A phenylalanine on a helix near the target's C-terminus is the landmark of this site, with binder side chains gathered around its ring. The target is a CoA-binding protein, possibly a single domain of it, from the unclassified Bacteroidota/Chlorobiota group, and the binder is a 63-residue helical minibinder. All structures and binding effects here are computed, not measured, and may be mistaken.

Target: MNEVEIMRNTKSFAIIGASAKEDSYGFKLVKSLTDVGYKVFPINPKYPDIYGLTTYNSTEDLPELPENIVLAMSAVNNLKVLNSLQKFKSSNIWLPPECWNDELVNKAVEMNLNILKDLCPIGTYLKLNFELKKENN

Starting binder: QISIEELVEITRESLRRMGLEVEREVVERQVRAVLAALGGSLADEEQRRRFFHALGARLMEEL

In silico complex, binder last:
Amino acid sequence: MNEVEIMRNTKSFAIIGASAKEDSYGFKLVKSLTDVGYKVFPINPKYPDIYGLTTYNSTEDLPELPENIVLAMSAVNNLKVLNSLQKFKSSNIWLPPECWNDELVNKAVEMNLNILKDLCPIGTYLKLNFELKKENN
Amino acid sequence: QISIEELVEITRESLRRMGLEVEREVVERQVRAVLAALGGSLADEEQRRRFFHALGARLMEEL
């Protein structure tokens, strides 16, 4: 299932590296996915809430299994949390531009995680709407 | 077939739904820049994947 089909057919996102700083990528992910109707679980131990949403310290604290997990930090910081994703083999793991390196990708593949390399949900939503317009014409 | 104007309109509408306000001129500039960098075709899936990947990245830098 490609990234557009994933966006069309899933309903939840956990955002590791979410942020309350409005200029940050982590904030824009939380805001954008929430505003278009996804259920969003921000993860960052620094903040109790982001964009009015309860924010969690880690994936261990999530109230349900998210269908999607976005690793929205630097590759180095994403690598530090990767082992905590061992039980999320059914989740789609988004590795956005500038948030991954070869070491991270190789390790995620070794763990049998379902990775979406070099893809961002925001850009994917743009592509989804482009494809929907083409389908209706 | 989709014109640049239609592509800009789809992109702006999508950004509005996401609560990410962007001026039309900013969106058009980024659409044109990505098309120029990638050879100007959205004919197949790989070209579309590369286009929306690059467009998304550029728009996040502008926001």
């Amino acid at each position: 299932m490609n990234e557009v089909e994933i966006m069309r057919n899933t309903k939840s996102f956990a955002i590791i590296g979410a942020s309350a700083k409005e200029d940050s990528y982590g904030f824009k992910l939380v805001k954008s996915l929430t505003d278009v109707g996804y259920k969003v679980f921000p993860i960052n131990p620094k903040y109790p809430d982001i964009y009015g949403l309860t924010t969690y310290n880690s994936t261990e604290d999530l109230p349900e299994l998210p269908e999607n997990i976005v690793l929205a930090m630097s590759a180095v910081n994403n690598l530090k949390v990767l082992n905590s994703l061992q039980k999320f083999k059914s989740s789609n793991i988004w590795l956005p531009p500038e948030c991954w390196n070869d070491e991270l990708v190789n390790k995620a593949v070794e763990m049998n995680l379902n990775i979406l390399k070099d893809l961002c949900p925001i850009g994917t939503y743009l592509k989804l709407n482009f494809e929907l317009k083409k389908e209706n014409n | 077939q989709i014109s640049i104007e239609e592509l800009v309109e789809i992109t702006r509408e999508s950004l509005r739904r996401m609560g990410l306000e962007v001026e039309r001129e900013v969106v058009e500039r980024q659409v044109r820049a990505v098309l120029a960098a990638l050879g100007g075709s959205l004919a197949d899936e790989e070209q579309r994947r590369r286009f929306f990947h690059a467009l998304g990245a550029r728009l996040m830098e502008e926001l």

That phenylalanine is the target's Phe130, touched by the binder's Ile2, Leu7, Ile10, Leu42, Arg48 and Phe52. The site continues along the target's Leu126, Tyr125 and Ile122 to a neighboring helix carrying Lys28 and Ser32. Each variant is built on the current lead and compared with it, beginning with the starting binder.

## Variant 1: Arg49Glu

Arg49Glu, in the binder's third helix, comes out far behind in the prediction. The arginine only grazes the target's Glu3, Leu119 and Lys127, and the glutamate grazes just Lys127. Such faint contacts explain little, though adding negative charge near the target's Glu3 may be costly.

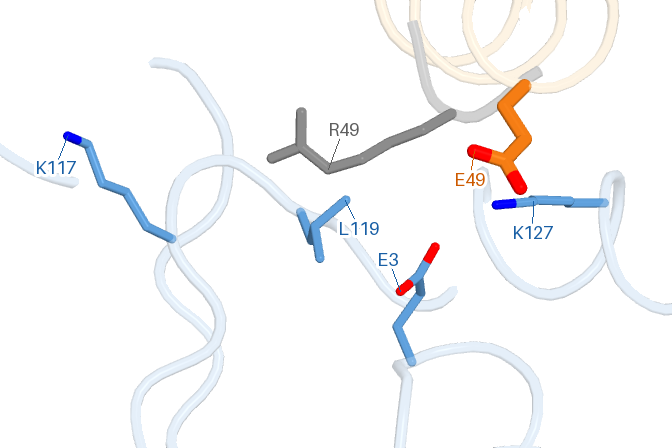
Arg49Glu near the target's Glu3, Leu119 and Lys127, with the old side chain gray, the new one orange and target residues blue. In every panel, a dashed line is a polar contact in that particular model; only those that persist from model to model count as bonds in the text.

## Variant 2: Met60Gln

The prediction puts Met60Gln far behind. Late in the third helix, the methionine lies against the target's Tyr25, Lys28 and Ile122, and its backbone hydrogen-bonds to Lys28. Glutamine keeps Tyr25 and bonds to the backbone of the target's Pro97, but gives up Lys28 and Ile122. A polar amide seems a poor substitute on this greasy patch.

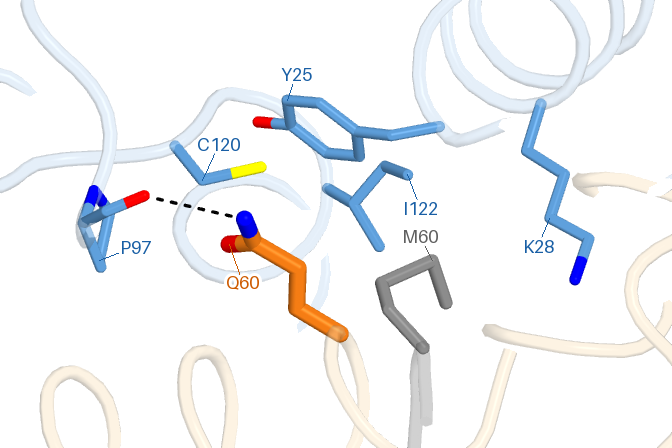
Met60Gln with the target's Tyr25, Lys28, Pro97 and Ile122.

## Variant 3: Met60Asp

Met60Asp also comes out far behind. The prediction finds no reliable placement for the binder, so new contacts cannot be read. A short, charged side chain is plausibly ill suited to covering the target's Tyr25 and Ile122, even with Lys28 nearby.

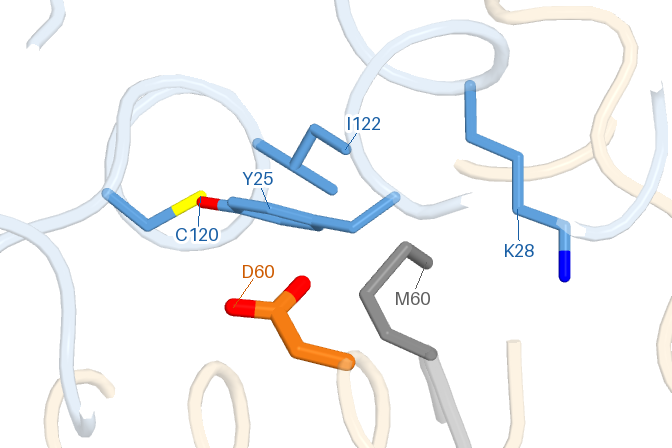
Met60Asp with the target's Tyr25, Lys28 and Ile122.

## Variant 4: Leu7Phe/Phe52Tyr

Together, Leu7Phe/Phe52Tyr fall far behind in the prediction. In the lead, the binder's Leu7 meets the target's Phe130 from the first helix, while its Phe52 covers Leu126, Lys127 and Phe130 from the third. The variant's pose is too uncertain to interpret. Extra bulk or a buried hydroxyl could disturb this cluster, but neither mutation is tested alone.

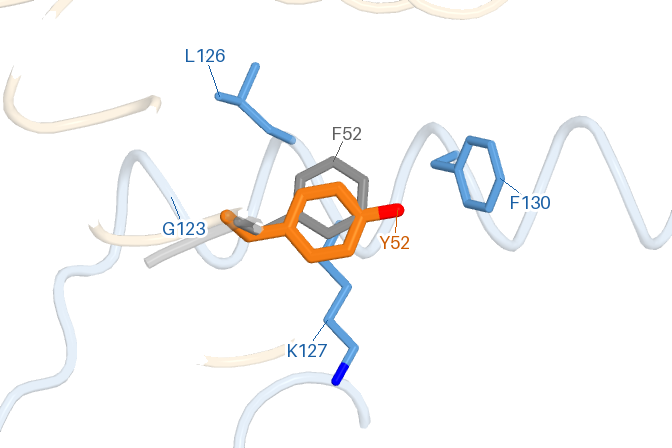
Phe52Tyr with the target's Leu126, Lys127 and Phe130.

## Variant 5: Leu59Ala

With Leu59Ala, the predicted result is far behind the current lead. This third-helix leucine merely brushes the target's Leu126, and alanine makes no lasting contact. Elsewhere, the binder's Thr11 loses Leu126 and its Leu20 loses Lys28 and Ser32. Leu59 may therefore brace the binder's fold, holding other residues against the target.

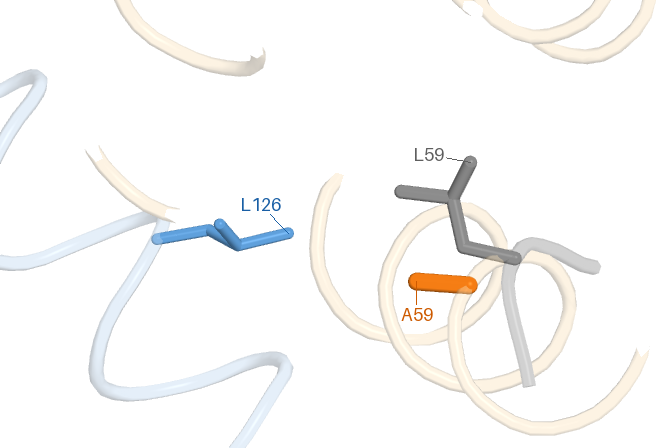
Leu59Ala with the target's Leu126.

## Variant 6: Ser14Val

Ser14Val, in the first helix, lands far behind in the prediction. Serine rests on the target's Tyr125 and hydrogen-bonds to Asn129. Valine touches both, plus Leu126, but cannot make that bond. The binder's Ile10, Arg48 and Leu55 also lose contacts, suggesting that a branched side chain fits awkwardly here.

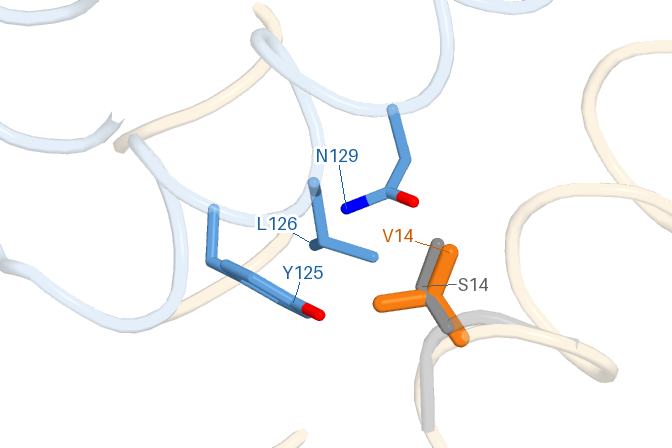
Ser14Val with the target's Tyr125, Leu126 and Asn129.

## Variant 7: Gln1Leu/Met18Trp

The prediction leaves Gln1Leu/Met18Trp far behind. At the binder's N-terminus, a faint contact with the target's Lys134 disappears. In the first helix, tryptophan keeps methionine's contacts with the target's Ser32, Val36, Ile122 and Tyr125, reaches Leu126, and adds backbone-mediated hydrogen bonds with Lys31 and Ser32. However, the binder's Thr11, Ser14 and Leu20 lose packing. The large ring may displace its neighbors, although the mutations' effects cannot be separated.

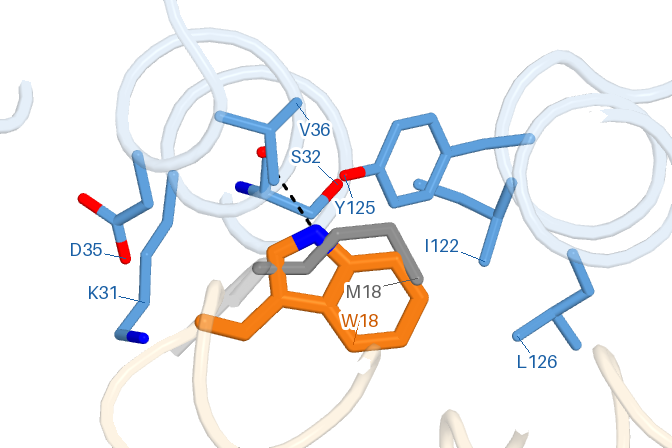
Met18Trp with the target's Lys31, Ser32, Val36, Ile122, Tyr125 and Leu126.

## Variant 8: Glu45Phe

Glu45Phe comes out far behind in the prediction. The glutamate, early in the third helix, forms a salt bridge with the target's Lys127 while sitting near the like-charged Glu3 and Glu131. Phenylalanine removes that repulsion and leans on Lys127, but loses the bridge, which appears to matter more.

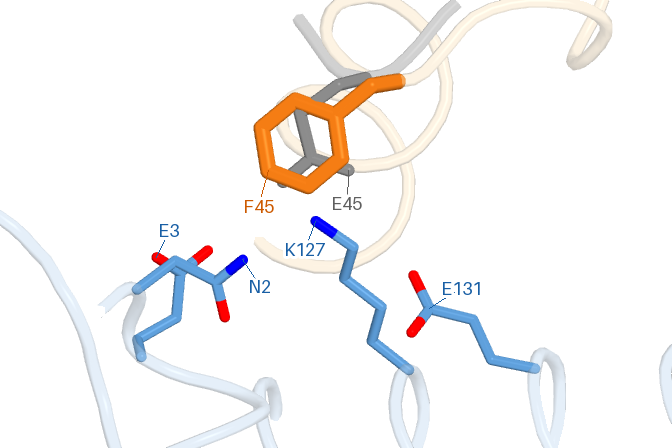
Glu45Phe with the target's Glu3, Lys127 and Glu131.

## Variant 9: Leu20Tyr

Leu20Tyr comes out ahead in the prediction and becomes the current lead. In the loop after the first helix, leucine touches the target's Lys28 and Ser32, whereas tyrosine lies against Lys31. The backbone of the binder's Gly19 now hydrogen-bonds to Lys31, and its His53 gains the target's Gly123 and Thr124. An aromatic ring suits a lysine's long hydrocarbon stem. These gains apparently outweigh the loss of the binder's Thr11 contact with Leu126 and its Leu63 backbone bond to Lys28.

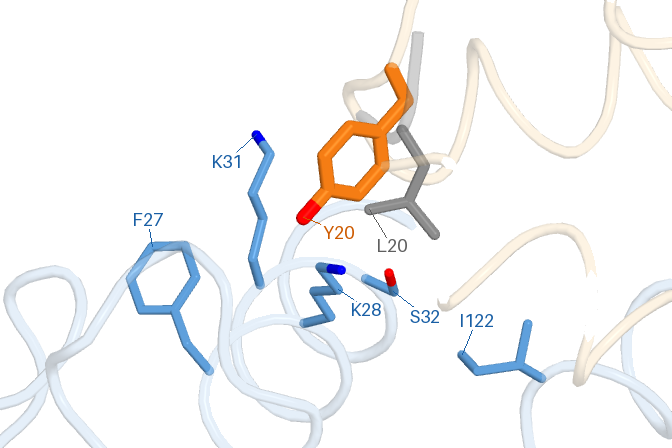
Leu20Tyr with the target's Lys28, Lys31 and Ser32.

## Variant 10: Ile2Val

Ile2Val comes out about level in the prediction and is not carried forward. Either side chain reaches the target's Phe130 from the binder's N-terminal loop, so isoleucine's extra carbon seems dispensable.

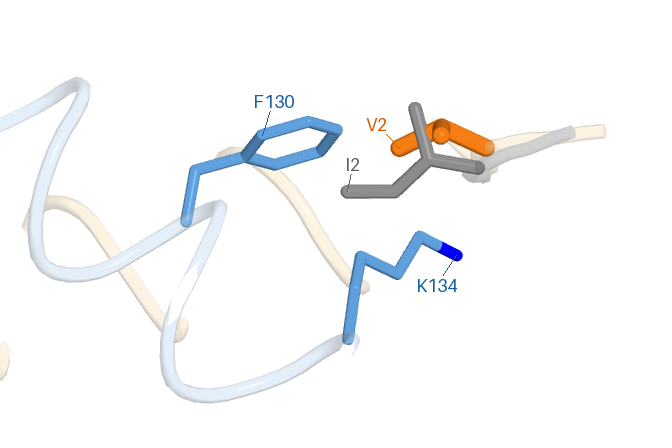
Ile2Val with the target's Phe130 and Lys134.

## Variant 11: Leu63His

Leu63His, at the binder's C-terminus, falls behind in the prediction. Leucine rests against the target's Lys28, but histidine finds no stable partner, and the binder's Met60 loses the target's Tyr25. A nonpolar final residue probably helps seat this end of the helix.

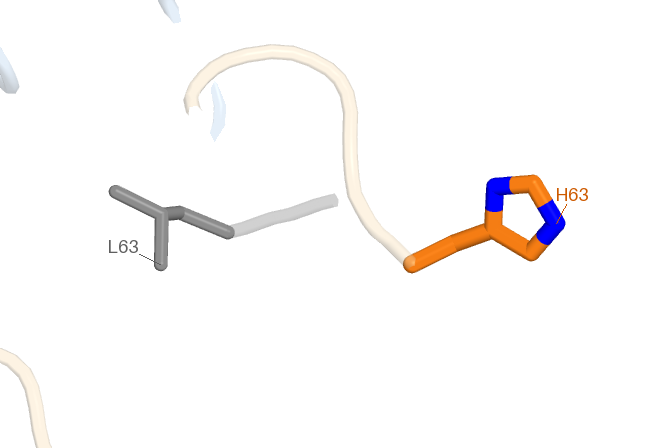
Leu63His, with the old binder laid onto the new pose and no target residue close enough to draw.

## Variant 12: Arg49Glu/Leu55Met

The prediction places Arg49Glu/Leu55Met behind the current lead. This time the binder's Glu49 forms a salt bridge with the target's Lys127, but it sits near the target's acidic Glu3, and the binder's Glu45 loses its own bridge. The ion pair has simply moved. Further along the third helix, methionine only skims the target's Leu126, where leucine sat firmly. Either change could contribute.

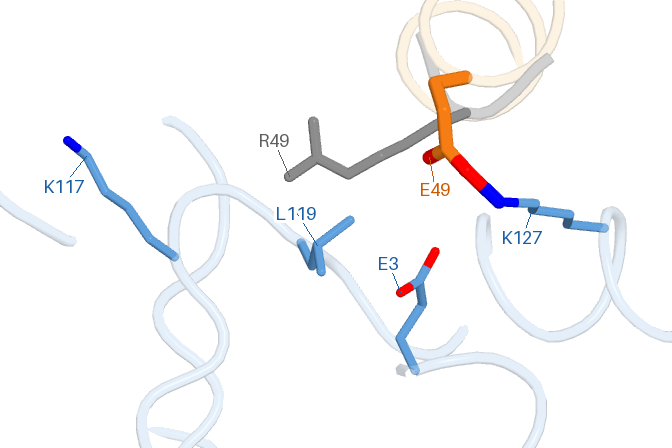
Arg49Glu with the target's Glu3, Leu119 and Lys127.

## Variant 13: Glu45Ile

For Glu45Ile, the predicted outcome is far behind. Isoleucine hardly reaches the target's Lys127 and cannot replace the glutamate's salt bridge. As with phenylalanine, relief from the nearby target acids does not seem to compensate.

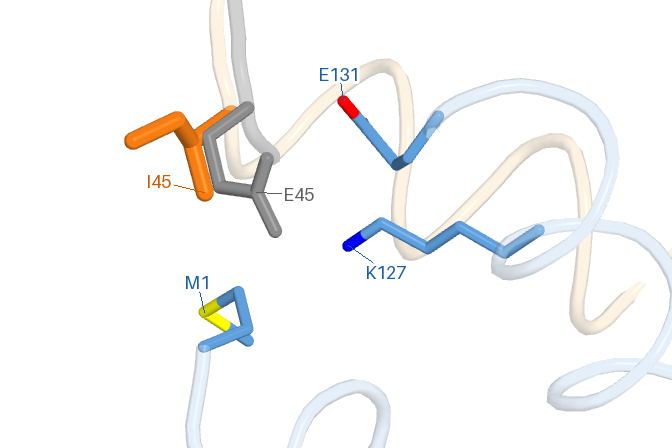
Glu45Ile with the target's Lys127 and Glu131.

## Variant 14: Glu45Asp/Met60Leu

Glu45Asp/Met60Leu moves ahead in the prediction and becomes the current lead, retaining Tyr20. Aspartate preserves the salt bridge to the target's Lys127. Leucine preserves the packing on the target's Tyr25, Lys28 and Ile122, along with the backbone bond to Lys28.

The differences arise elsewhere: the binder's Arg48 gains a salt bridge to Glu131, its Leu42 regains Phe130 and its Arg49 settles on Leu119, while its His53 loses some packing. Keeping the chemistry while changing the shape may let the helix sit better, though neither mutation can be credited alone.

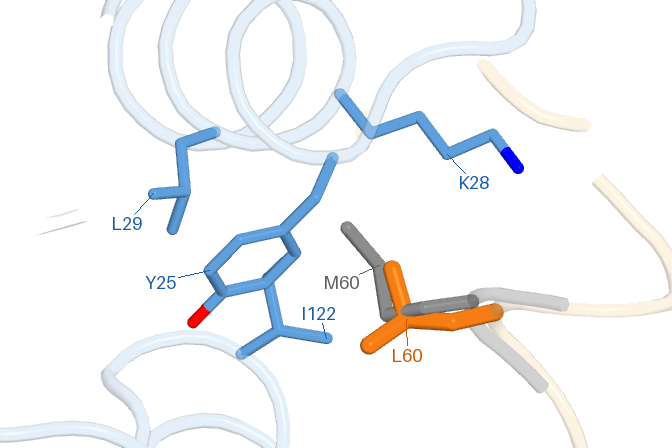
Met60Leu with the target's Tyr25, Lys28 and Ile122.

## Variant 15: Ser14Met

Ser14Met comes out behind in the prediction. Like valine, methionine touches the target's Tyr125, Leu126 and Asn129 but forfeits serine's hydrogen bond. The binder's Ile10 again loses Asn129, and its Arg17 loses Val36 and Tyr125, although its His53 gains contacts. Both replacements suggest that this spot prefers something small and polar.

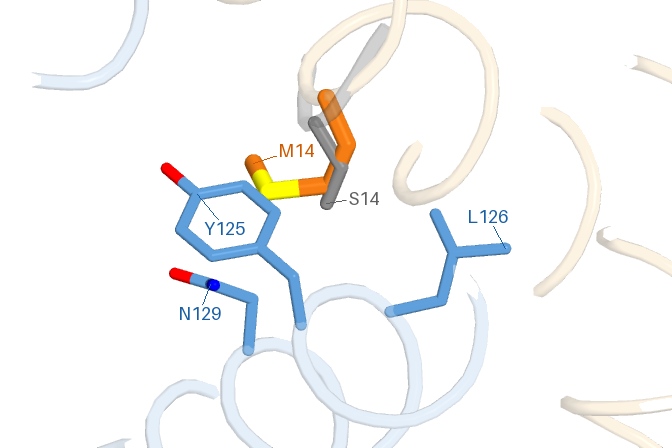
Ser14Met with the target's Tyr125, Leu126 and Asn129.

## Variant 16: Tyr20Thr/Arg48Trp

The prediction has Tyr20Thr/Arg48Trp behind the current lead. In the loop, threonine scarcely touches the target's Lys31, where tyrosine lay against it. In the third helix, tryptophan keeps arginine's contact with the target's Phe130 but loses the salt bridge to Glu131. The binder's Arg17 and Leu42 also lose contacts. Both mutations remove plausibly useful interactions, so the cost cannot be assigned to one.

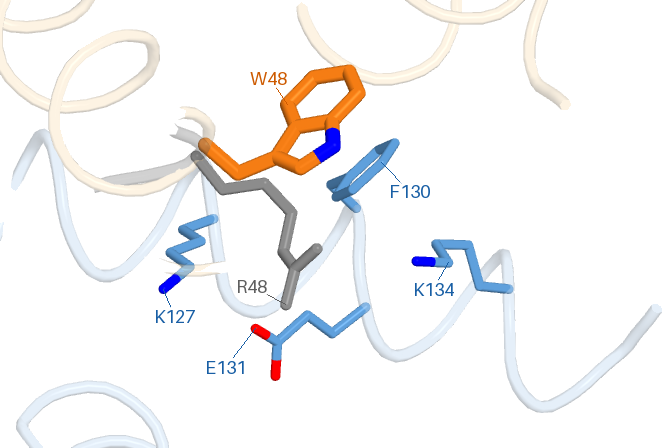
Arg48Trp with the target's Phe130 and Glu131.

## What this target wants from a binder

The best design is variant 14, which carries Leu20Tyr/Glu45Asp/Met60Leu. It comes out far ahead of the starting binder in the prediction, with a confidently modelled interface.

Final binder: QISIEELVEITRESLRRMGYEVEREVVERQVRAVLAALGGSLADDEQRRRFFHALGARLLEEL

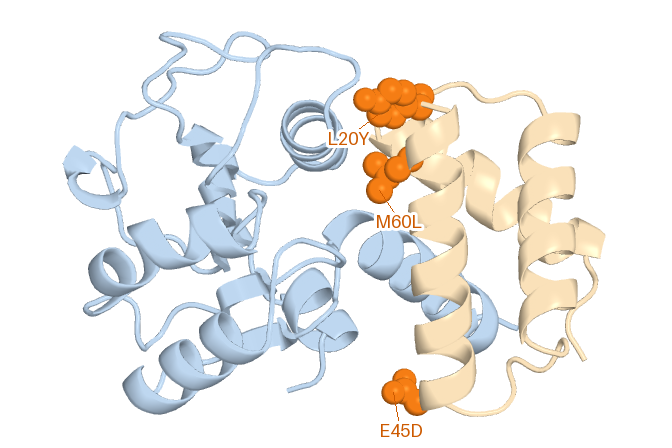
The final complex, with the target pale blue, the binder pale orange and side chains that differ from the start as orange spheres.

The predictions favor a nonpolar center. The binder's Ile2, Leu7, Ile10, Leu42 and Phe52 surround the target's Phe130, with valine tolerated at position 2. Its Phe52 and Leu55 cover Leu126, and its Met18 spans Val36, Ile122 and Tyr125. Binder position 60 is best served by leucine or methionine against Tyr25, Lys28 and Ile122, with leucines kept at 59 and 63.

Around that center, the predictions favor specific partners: the binder's Ser14 for the target's Asn129, tyrosine at 20 for Lys31, and an acid at 45 for Lys127. Arginines at binder positions 48 and 49, beside the target's Glu131 and Leu119, also appear worth keeping.

They disfavor glutamine or aspartate at binder position 60, nonpolar replacements at 14 or 45, glutamate at 49, alanine at 59 and histidine at 63. Larger aromatics at 7, 18, 48 and 52 deserve caution, though these appear only in paired mutations. Throughout, added contacts count for little in the predictions when they come at the expense of a hydrogen bond, a salt bridge or a neighbor's packing.